Varying an antibody against a bacterial protein, round by round

The starting design is an antibody Fv, a pair of heavy and light variable domains, modelled against a bacterial target called Large polyvalent protein associated domain-containing protein. All structures and binding outcomes here are computed predictions, and none is a laboratory measurement.

Target sequence: MLKLEIKMDEKKIAADQKYQVESIYQAVEQAFSRYGLNKAQQPDGTLCFTGNGNPKDYGAFGCIITSLREKVWFMEYVTKWVWYNSDDGENEEDFAVEDVLYHYTKRLSVA

Starting design: VH: QITLKESGPTLVKPTQTLTLTCTVSGFSLNNANIHWIRQPPGKALEWLGVIFHDGDTDYNAAFMSRLTITKDNSKNQVVLTMNNMDPVDTATYYCARSWFLFGALVYWGQGTLVTVSS VL: DIQMTQSPSSLSASVGDRVTITCKASQDVDYDLAWYQQKPGKAPKLLIYDTSIRHTGVPDRFSGSGYGTDFTFTISSLQPEDIATYFCQQNESLPWTFGQGTKLEIK

Here is the predicted structure of the unmutated complex.
């Protein structure tokens, strides 16, 4: 299973008043919707985007990550950005987890 | 369980073509980039090339004139072909899988020693 | 190609000692630096990637630091099972290149 988790700093967005919180979420979701990826939201507000078993999903996630990396509004407010490549395997040690936020900023994603 | 395993001949004569097969399990080749690396006895590792999830390839310029990497996603196989083998090509050959964003080689095959001699 | 030079080429230390190995890149590789452990007759094992991130299951005694061209790998308290060759790898640019290795032995 391919999965990408994203969480935005809603309090900072609201406090800074550069953008509307709803507009930020719409822009994030729109980046994924054109690729037909599944969306879910966790109780803590974390957005989860998952693959559909489509051979193109891996490359689509790569394109989306690259595109969001270039957005000032995204990089300014993202607090959690974690990539998961968990095949349907039996071995949890093989679960590949990459903190995308840490990769680009050296700041760890906040739980 | 994620595994990679190299198979092929262990002895090759000079000028012959080497063909090695990396058989993978526990993941889809559509969701991985697979690298070939070799290690001459007692020497440093040498990166040979990569085949990406979408089938694109990149090769080390030192080998690219005689190196081809292909894959068959349905057979879970990645194939290394190296032409015109020479005794200096004697090495242990590995296939390995990298991370999605980070360039580290996370999962390695056990390796196969290929000896090139007359 | 980016050349990776390790120091020292070999090292002898006692159990419990702090061990430090350095890796120098010929060009700026940002944080794109990994460390591997290789035991005789075995495939390399990833320990550290992105300069300082421990791979899953790697003990806390292994750590990495650095930036740009100068990198350090540390074993805080050497254990008997740490006898191996250790080497760095840059992944900033293709071809990916490896250090020549540091052979670690127990006194």
């Amino acid at each position: 299973m391919l999965k990408l988790e994203i969480k935005m700093d809603e309090k900072k967005i609201a406090a800074d008043q550069k953008y509307q919180v709803e507009s930020i979420y719409q822009a994030v979701e729109q980046a994924f919707s054109r690729y037909g990826l599944n969306k879910a939201q966790q109780p803590d507000g974390t957005l989860c985007f998952t693959g559909n078993g489509n051979p193109k999903d891996y490359g689509a996630f790569g394109c989306i990550i690259t595109s969001l990396r270039e957005k000032v509004w995204f990089m300014e407010y993202v607090t959690k950005w974690v990539w998961y490549n968990s095949d349907d395997g039996e071995n949890e040690e093989d679960f590949a987890v990459e903190d995308v936020l840490y990769h680009y900023t050296k700041r760890l994603s906040v739980a | 369980q994620i595994t990679l395993k190299e198979s092929g001949p262990t002895l090759v004569k000079p000028t012959q073509t080497l063909t090695l097969t990396c058989t993978v399990s526990g993941f889809s080749l559509n969701n991985a980039n697979i690298h070939w690396i070799r290690q001459p006895p007692g020497k440093a590792l040498e990166w040979l090339g990569v085949i990406f999830h979408d089938g694109d390839t990149d090769y080390n310029a030192a080998f690219m004139s005689r190196l081809t990497i292909t894959k068959d996603n349905s057979k879970n196989q990645v194939v290394l072909t190296m032409n015109n083998m020479d005794p200096v090509d004697t090495a242990t050959y590995y296939c390995a899988r990298s991370w999605f964003l980070f360039g580290a080689l996370v999962y390695w095959g056990q390796g196969t020693l290929v000896t090139v001699s007359s | 190609d980016i050349q990776m030079t390790q120091s020292p080429s070999s090292l002898s230390a006692s159990v419990g000692d702090r061990v430090t190995i350095t890796c120098k890149a010929s060009q700026d590789v940002d944080y794109d630096l990994a460390w591997y452990q290789q035991k005789p007759g075995k495939a390399p094992k990833l320990l550290i990637y992105d300069t300082s991130i421990r791979h899953t299951g790697v003990p806390d005694r292994f750590s990495g630091s650095g930036y740009g061209t100068d990198f350090t790998f540390t074993i805080s308290s050497l254990q008997p099972e740490d006898i191996a060759t250790y080497f760095c790898q840059q992944n900033e640019s293709l071809p990916w290149t490896f250090g020549q290795g540091t052979k670690l032995e127990i006194k």

Residues are numbered sequentially along each chain, not by an antibody scheme, and antibody residues are marked heavy or light. The third heavy-chain binding loop, CDR-H3, sits at the centre of the interface, where its backbone hydrogen-bonds to target Glu98. To one side, the other heavy loops meet target Tyr58. To the other, the light chain reaches target Tyr102 and Lys106. Each round is compared with the incumbent, the best design so far.

Heavy Phe100 nestles among target Tyr58, Phe61, Gly62, Ile65 and Trp83, with its backbone bonded to target Glu98. What does heavy Phe100Thr do?

Prediction: The variant is expected to be a weaker binder, and the start remains the incumbent. No reliable binding arrangement emerges, but threonine is probably too small and polar for this largely hydrophobic pocket.

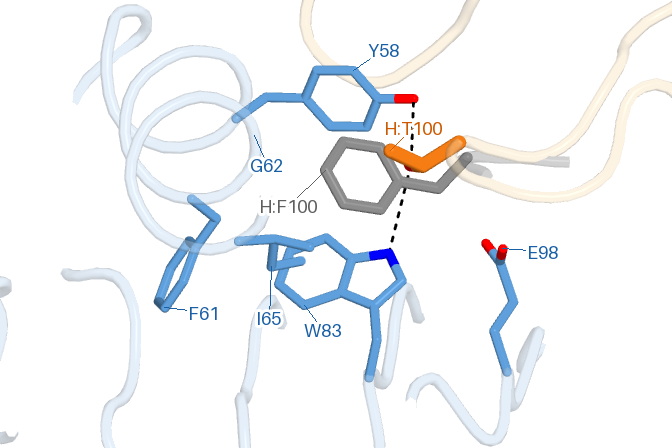
Heavy Phe100Thr among target Tyr58, Phe61, Ile65 and Trp83, with the old side chain gray, the new one orange and target residues blue. Throughout, dashed lines are the polar contacts of just the one model drawn; some don't hold up in repeat predictions, and the text doesn't count them.

Heavy Asn31 rests against target Leu2 and Tyr58. How does the longer side chain of heavy Asn31Met fare?

Prediction: It is predicted to diminish binding and is dropped. The complex cannot be modelled with confidence, so a preference for a short polar residue here is only a guess.

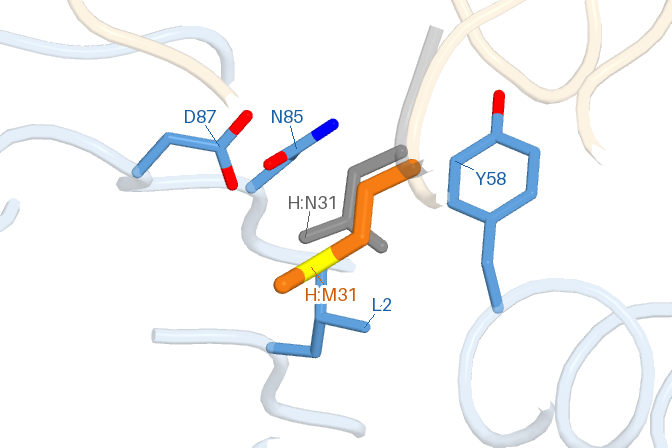
Heavy Asn31Met near target Leu2, Tyr58, Asn85 and Asp87.

Heavy Phe100 occupies the pocket by target Phe61 and Trp83, while heavy Ala104 has no steady target contact. What about heavy Phe100Leu/Ala104Asp?

Prediction: A weaker binder is expected, and neither change is kept. Its placement is uncertain. Leucine may fill the pocket less well than a ring, or the new charge may disturb the loop, and this round cannot separate the two.

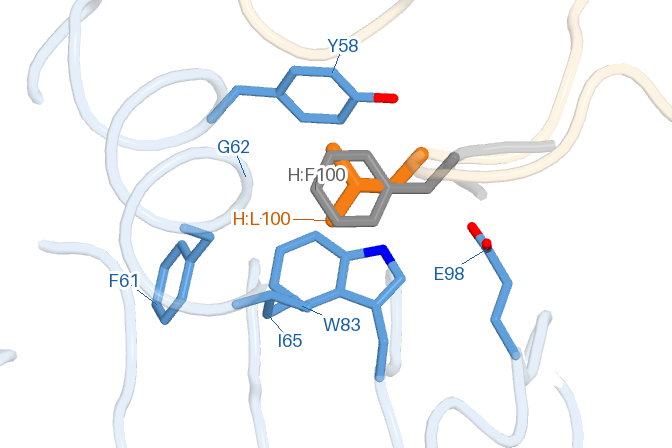
Heavy Phe100Leu among target Tyr58, Phe61, Ile65 and Trp83.

Heavy His53, in CDR-H2, leans on target Tyr58. What follows from heavy His53Ile?

Prediction: The change is predicted to diminish binding, so histidine stays. There is no dependable structure to inspect, though a branched hydrocarbon may suit this spot less than a polar ring.

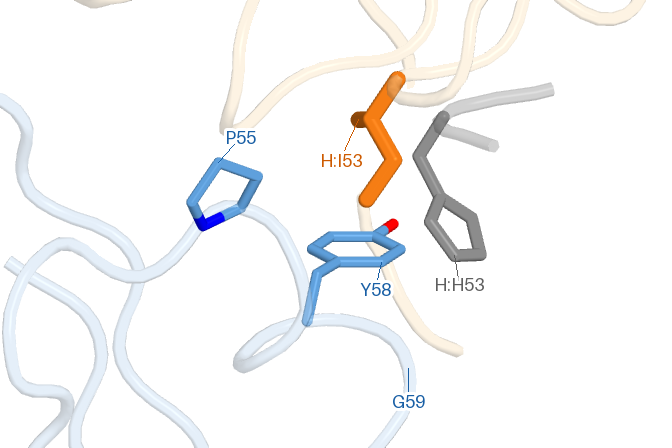
Heavy His53Ile beside target Pro55, Tyr58 and Gly59.

And heavy His53Phe, which puts a different ring where histidine meets target Tyr58?

Prediction: This too is expected to be a weaker binder and is set aside. Its position on the target is unresolved, but the result suggests that being aromatic is not enough.

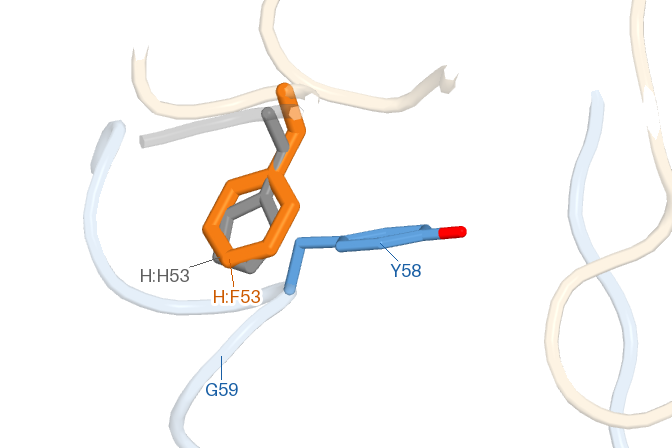
Heavy His53Phe beside target Tyr58 and Gly59.

Heavy Phe27, in CDR-H1, touches target Asp87. What happens when heavy Phe27Tyr adds a hydroxyl?

Prediction: Binding is expected to stay about the same, and the incumbent holds. Tyrosine lies against target Asp87 as well, and its hydroxyl appears to find no hydrogen-bond partner on the target.

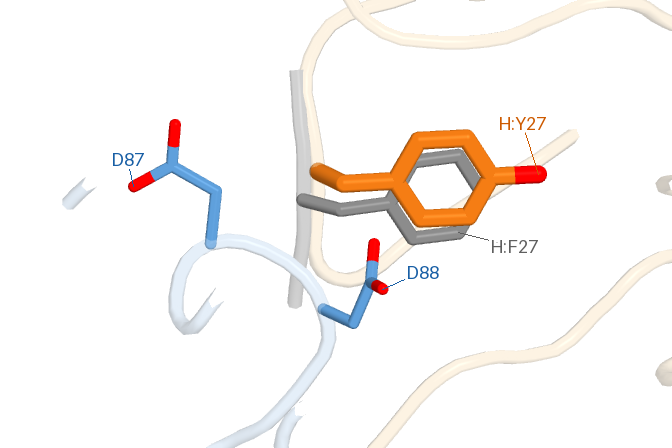
Heavy Phe27Tyr near target Asp87 and Asp88.

In CDR-L2, light Ser52 hydrogen-bonds to target Tyr102, while light Thr56 makes no lasting contact. What is the effect of light Ser52Asp/Thr56Tyr?

Prediction: The pair is predicted to boost binding and becomes the incumbent. Light Asp52 keeps the hydrogen bond, presses against target Tyr102 and forms a salt bridge with target Lys106. Light Asp50 gains hydrogen bonds to target His103 and Lys106, while heavy Phe102 loses its backbone bond to target Glu98. Charge pairing is a plausible reason, since light Tyr56 has no steady contact here, but neither change is tested alone.

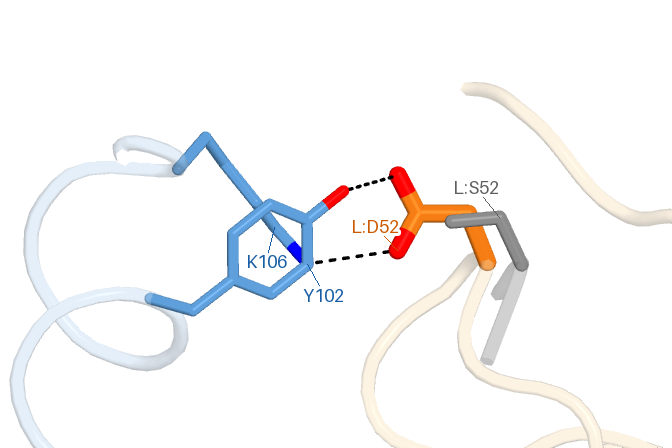
Light Ser52Asp with target Tyr102 and Lys106.

Heavy Phe102 now lies against target Glu98 and His103. How does heavy Phe102Thr compare?

Prediction: It is expected to be a stronger binder and is carried forward. Threonine restores the backbone bond to target Glu98, adds a side-chain hydrogen bond to it and still touches target His103. Next door, heavy Leu101 gains contact with target Glu98, His103 and Tyr104 while leaving Ile65. A small hydroxyl-bearing residue probably suits the carboxylate better than a bulky nonpolar ring.

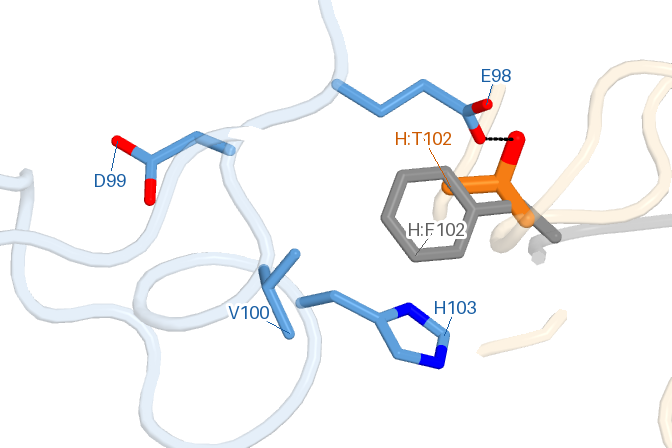
Heavy Phe102Thr near target Glu98 and His103.

Light Asp50 touches and hydrogen-bonds to target His103, and its backbone bonds to target Lys106. What does light Asp50His do?

Prediction: Expected binding is essentially unchanged, so aspartate stays. Histidine keeps both partners, now bonding to the backbone of target His103, although heavy Thr102 and Leu101 lose some contacts. A negative charge does not appear essential here.

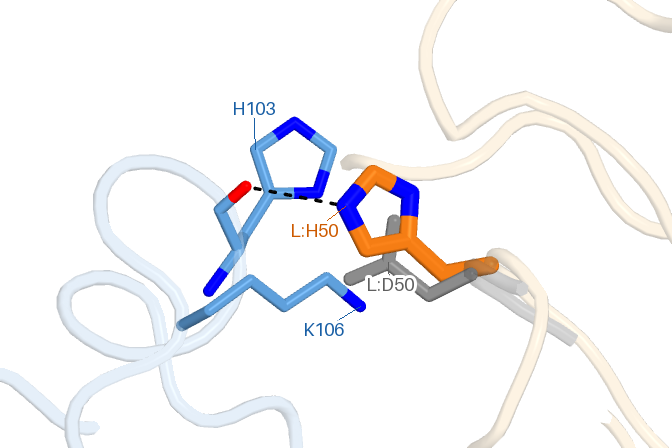
Light Asp50His with target His103 and Lys106.

Heavy His53 contacts target Tyr58, and light Ile53 contacts target Tyr102. What comes of heavy His53Phe/light Ile53Ser?

Prediction: Together they are predicted to diminish binding, and both are discarded. The phenylalanine meets target Tyr58 and Gly59, but the serine only grazes target Tyr102. Heavy Asn30 also leaves target Pro55, and heavy Thr102 leaves target His103. Reduced packing may matter, though the heavy change was already unfavorable alone.

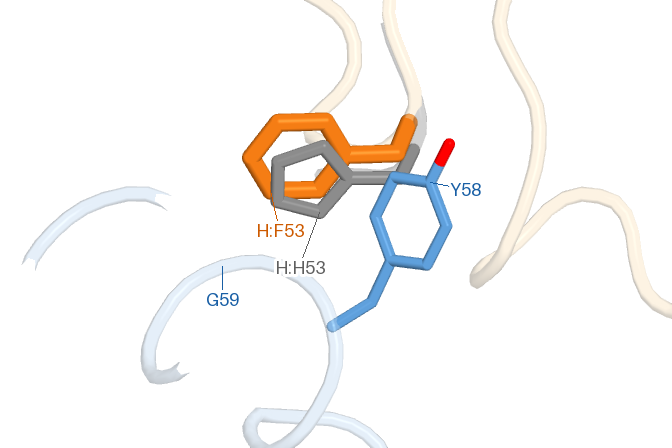
Heavy His53Phe next to target Tyr58 and Gly59.

With histidine still against target Tyr58, how does heavy His53Ile behave in the current incumbent?

Prediction: Again a weaker binder is expected, and the incumbent stands. Isoleucine keeps touching target Tyr58, and heavy Ile2 and Tyr107 gain contacts with target Asp94. However, heavy Asn30, Asn31 and Thr102 lose target Pro55, Leu2 and His103, respectively. Histidine may help seat the surrounding loops.

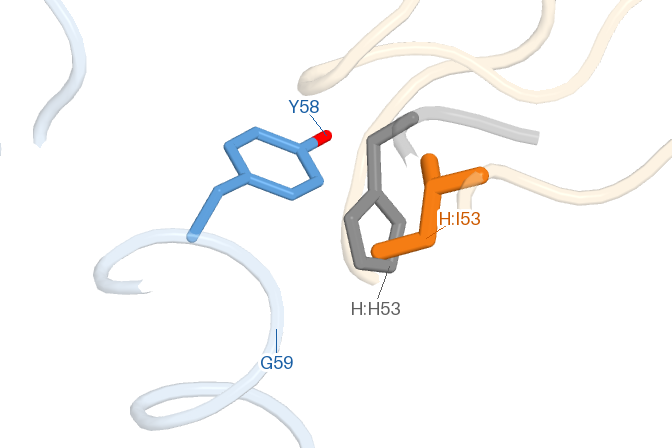
Heavy His53Ile next to target Tyr58 and Gly59.

Heavy Leu101 touches target Glu98, Val100, His103 and Tyr104, with a backbone bond to that glutamate. What happens with the shorter side chain of heavy Leu101Val?

Prediction: The change is predicted to boost binding, giving a new incumbent. Valine trades target Tyr104 for Trp83 and retains the rest. The backbones of heavy Gly26 and Asn31 gain bonds to target Gly89 and Tyr58, while heavy Asn30, Asn31 and Tyr107 lose contacts with target Pro55, Leu2 and Asp88. The compact side chain may let the heavy chain settle more snugly.

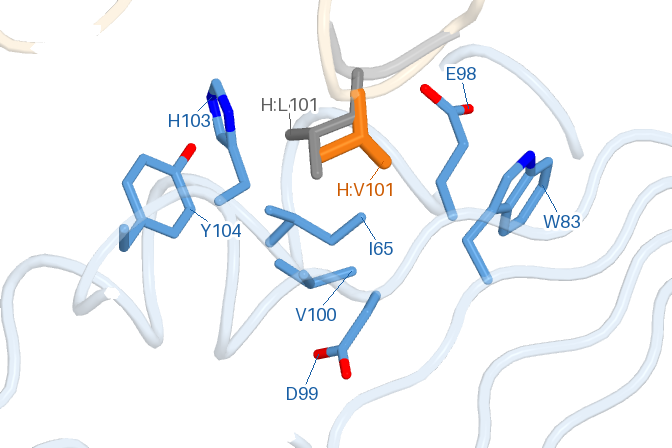
Heavy Leu101Val among target Trp83, Glu98, Val100, His103 and Tyr104.

Heavy Asn31 now rests on target Tyr58 and bonds to it through its own backbone. What about heavy Asn31Val?

Prediction: The result is expected to be a weaker binder and is not kept. Valine still touches target Tyr58, but the hydrogen bond disappears. Taken with the methionine result, this suggests that asparagine supports a local fit that nonpolar replacements do not.

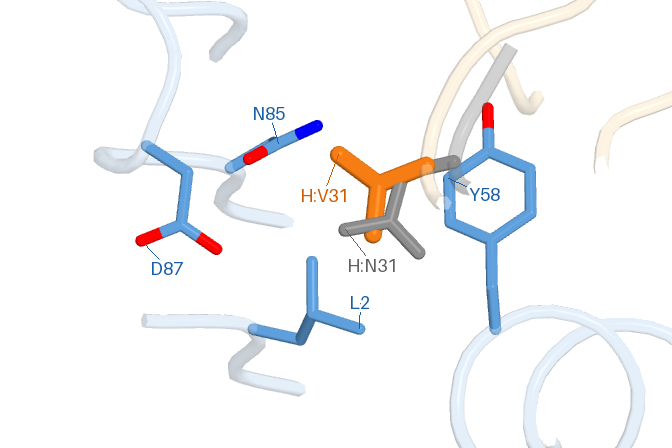
Heavy Asn31Val near target Leu2, Tyr58, Asn85 and Asp87.

Heavy Trp99 lies across target Ala96 and Glu98. How does heavy Trp99Asn fare?

Prediction: It is predicted to diminish binding sharply, so tryptophan stays. Asparagine hydrogen-bonds to target Asp88 and Glu98, but the antibody shifts, making other contacts while losing the backbone bonds to target Gly89 and Tyr58. The broad ring probably sets the antibody's orientation in a way that new polar contacts cannot replace.

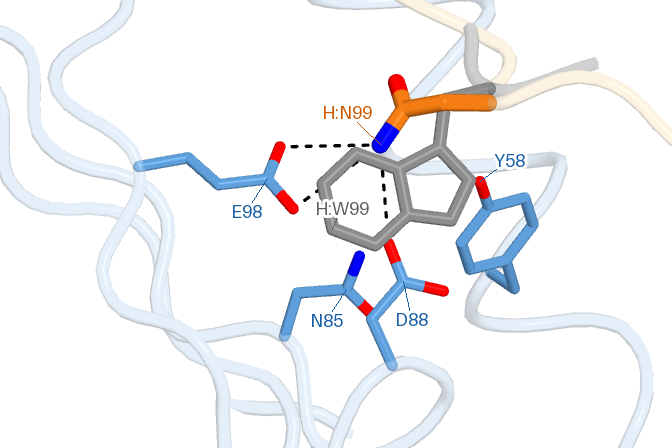
Heavy Trp99Asn near target Tyr58, Asp88 and Glu98, with the old binder laid onto the new pose.

Heavy His53 meets target Tyr58, and heavy Val101 sits against target Trp83, Glu98, Val100 and His103. What does heavy His53Ser/Val101Lys do?

Prediction: This variant is expected to be a weaker binder, leaving the incumbent in place. Serine still touches target Tyr58. Lysine keeps the backbone bond to target Glu98 but swaps valine's packing for contact with target Ile65 and a hydrogen bond to Thr66. The bonds to target Gly89 and Tyr58 vanish. A long charged side chain may fit poorly here, though either change could be responsible.

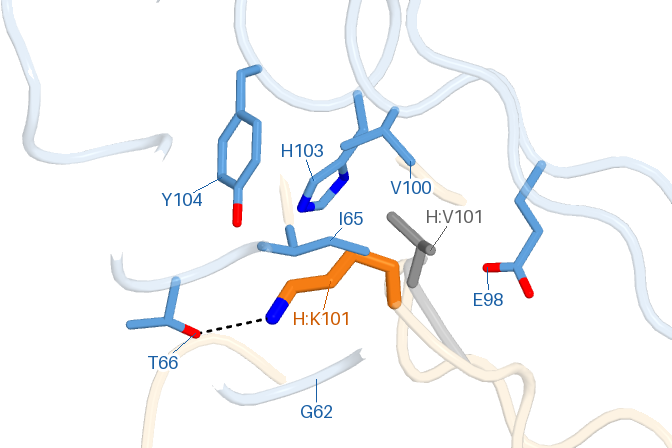
Heavy Val101Lys near target Ile65, Thr66 and Glu98.

The best design overall carries heavy Leu101Val/Phe102Thr and light Ser52Asp/Thr56Tyr. It is expected to be a far stronger binder than the start, and its interface is modelled with moderate confidence. In that model light Tyr56 reaches target Glu93, and heavy Arg97 forms a salt bridge with target Asp88.

Final design: VH: QITLKESGPTLVKPTQTLTLTCTVSGFSLNNANIHWIRQPPGKALEWLGVIFHDGDTDYNAAFMSRLTITKDNSKNQVVLTMNNMDPVDTATYYCARSWFVTGALVYWGQGTLVTVSS VL: DIQMTQSPSSLSASVGDRVTITCKASQDVDYDLAWYQQKPGKAPKLLIYDTDIRHYGVPDRFSGSGYGTDFTFTISSLQPEDIATYFCQQNESLPWTFGQGTKLEIK

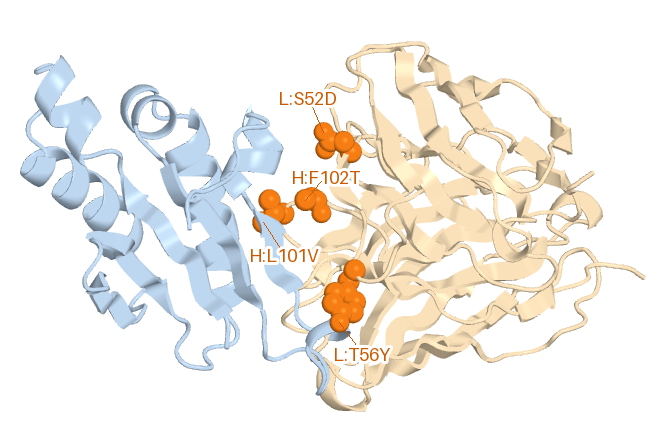
The whole final complex, with the target pale blue, the binder pale orange and the side chains that differ from the start as orange spheres.

Against this target, the predictions favor a CDR-H3 with two large aromatic residues followed by two compact ones. Heavy Trp99 covers target Ala96 and Glu98, heavy Phe100 fills the hydrophobic pocket, heavy Val101 fits beside target Trp83, and heavy Thr102 offers a hydroxyl to target Glu98. Around target Tyr58, they favor the polar heavy Asn31 and His53. On the light chain, they favor an acidic residue at 52 near target Lys106 and a hydrophobic one at 53 against target Tyr102, though both lessons rest on paired changes. They argue against nonpolar replacements at heavy 31 and 53, smaller residues at heavy 100, possibly lysine at heavy 101, and above all trading heavy Trp99 for a small polar side chain.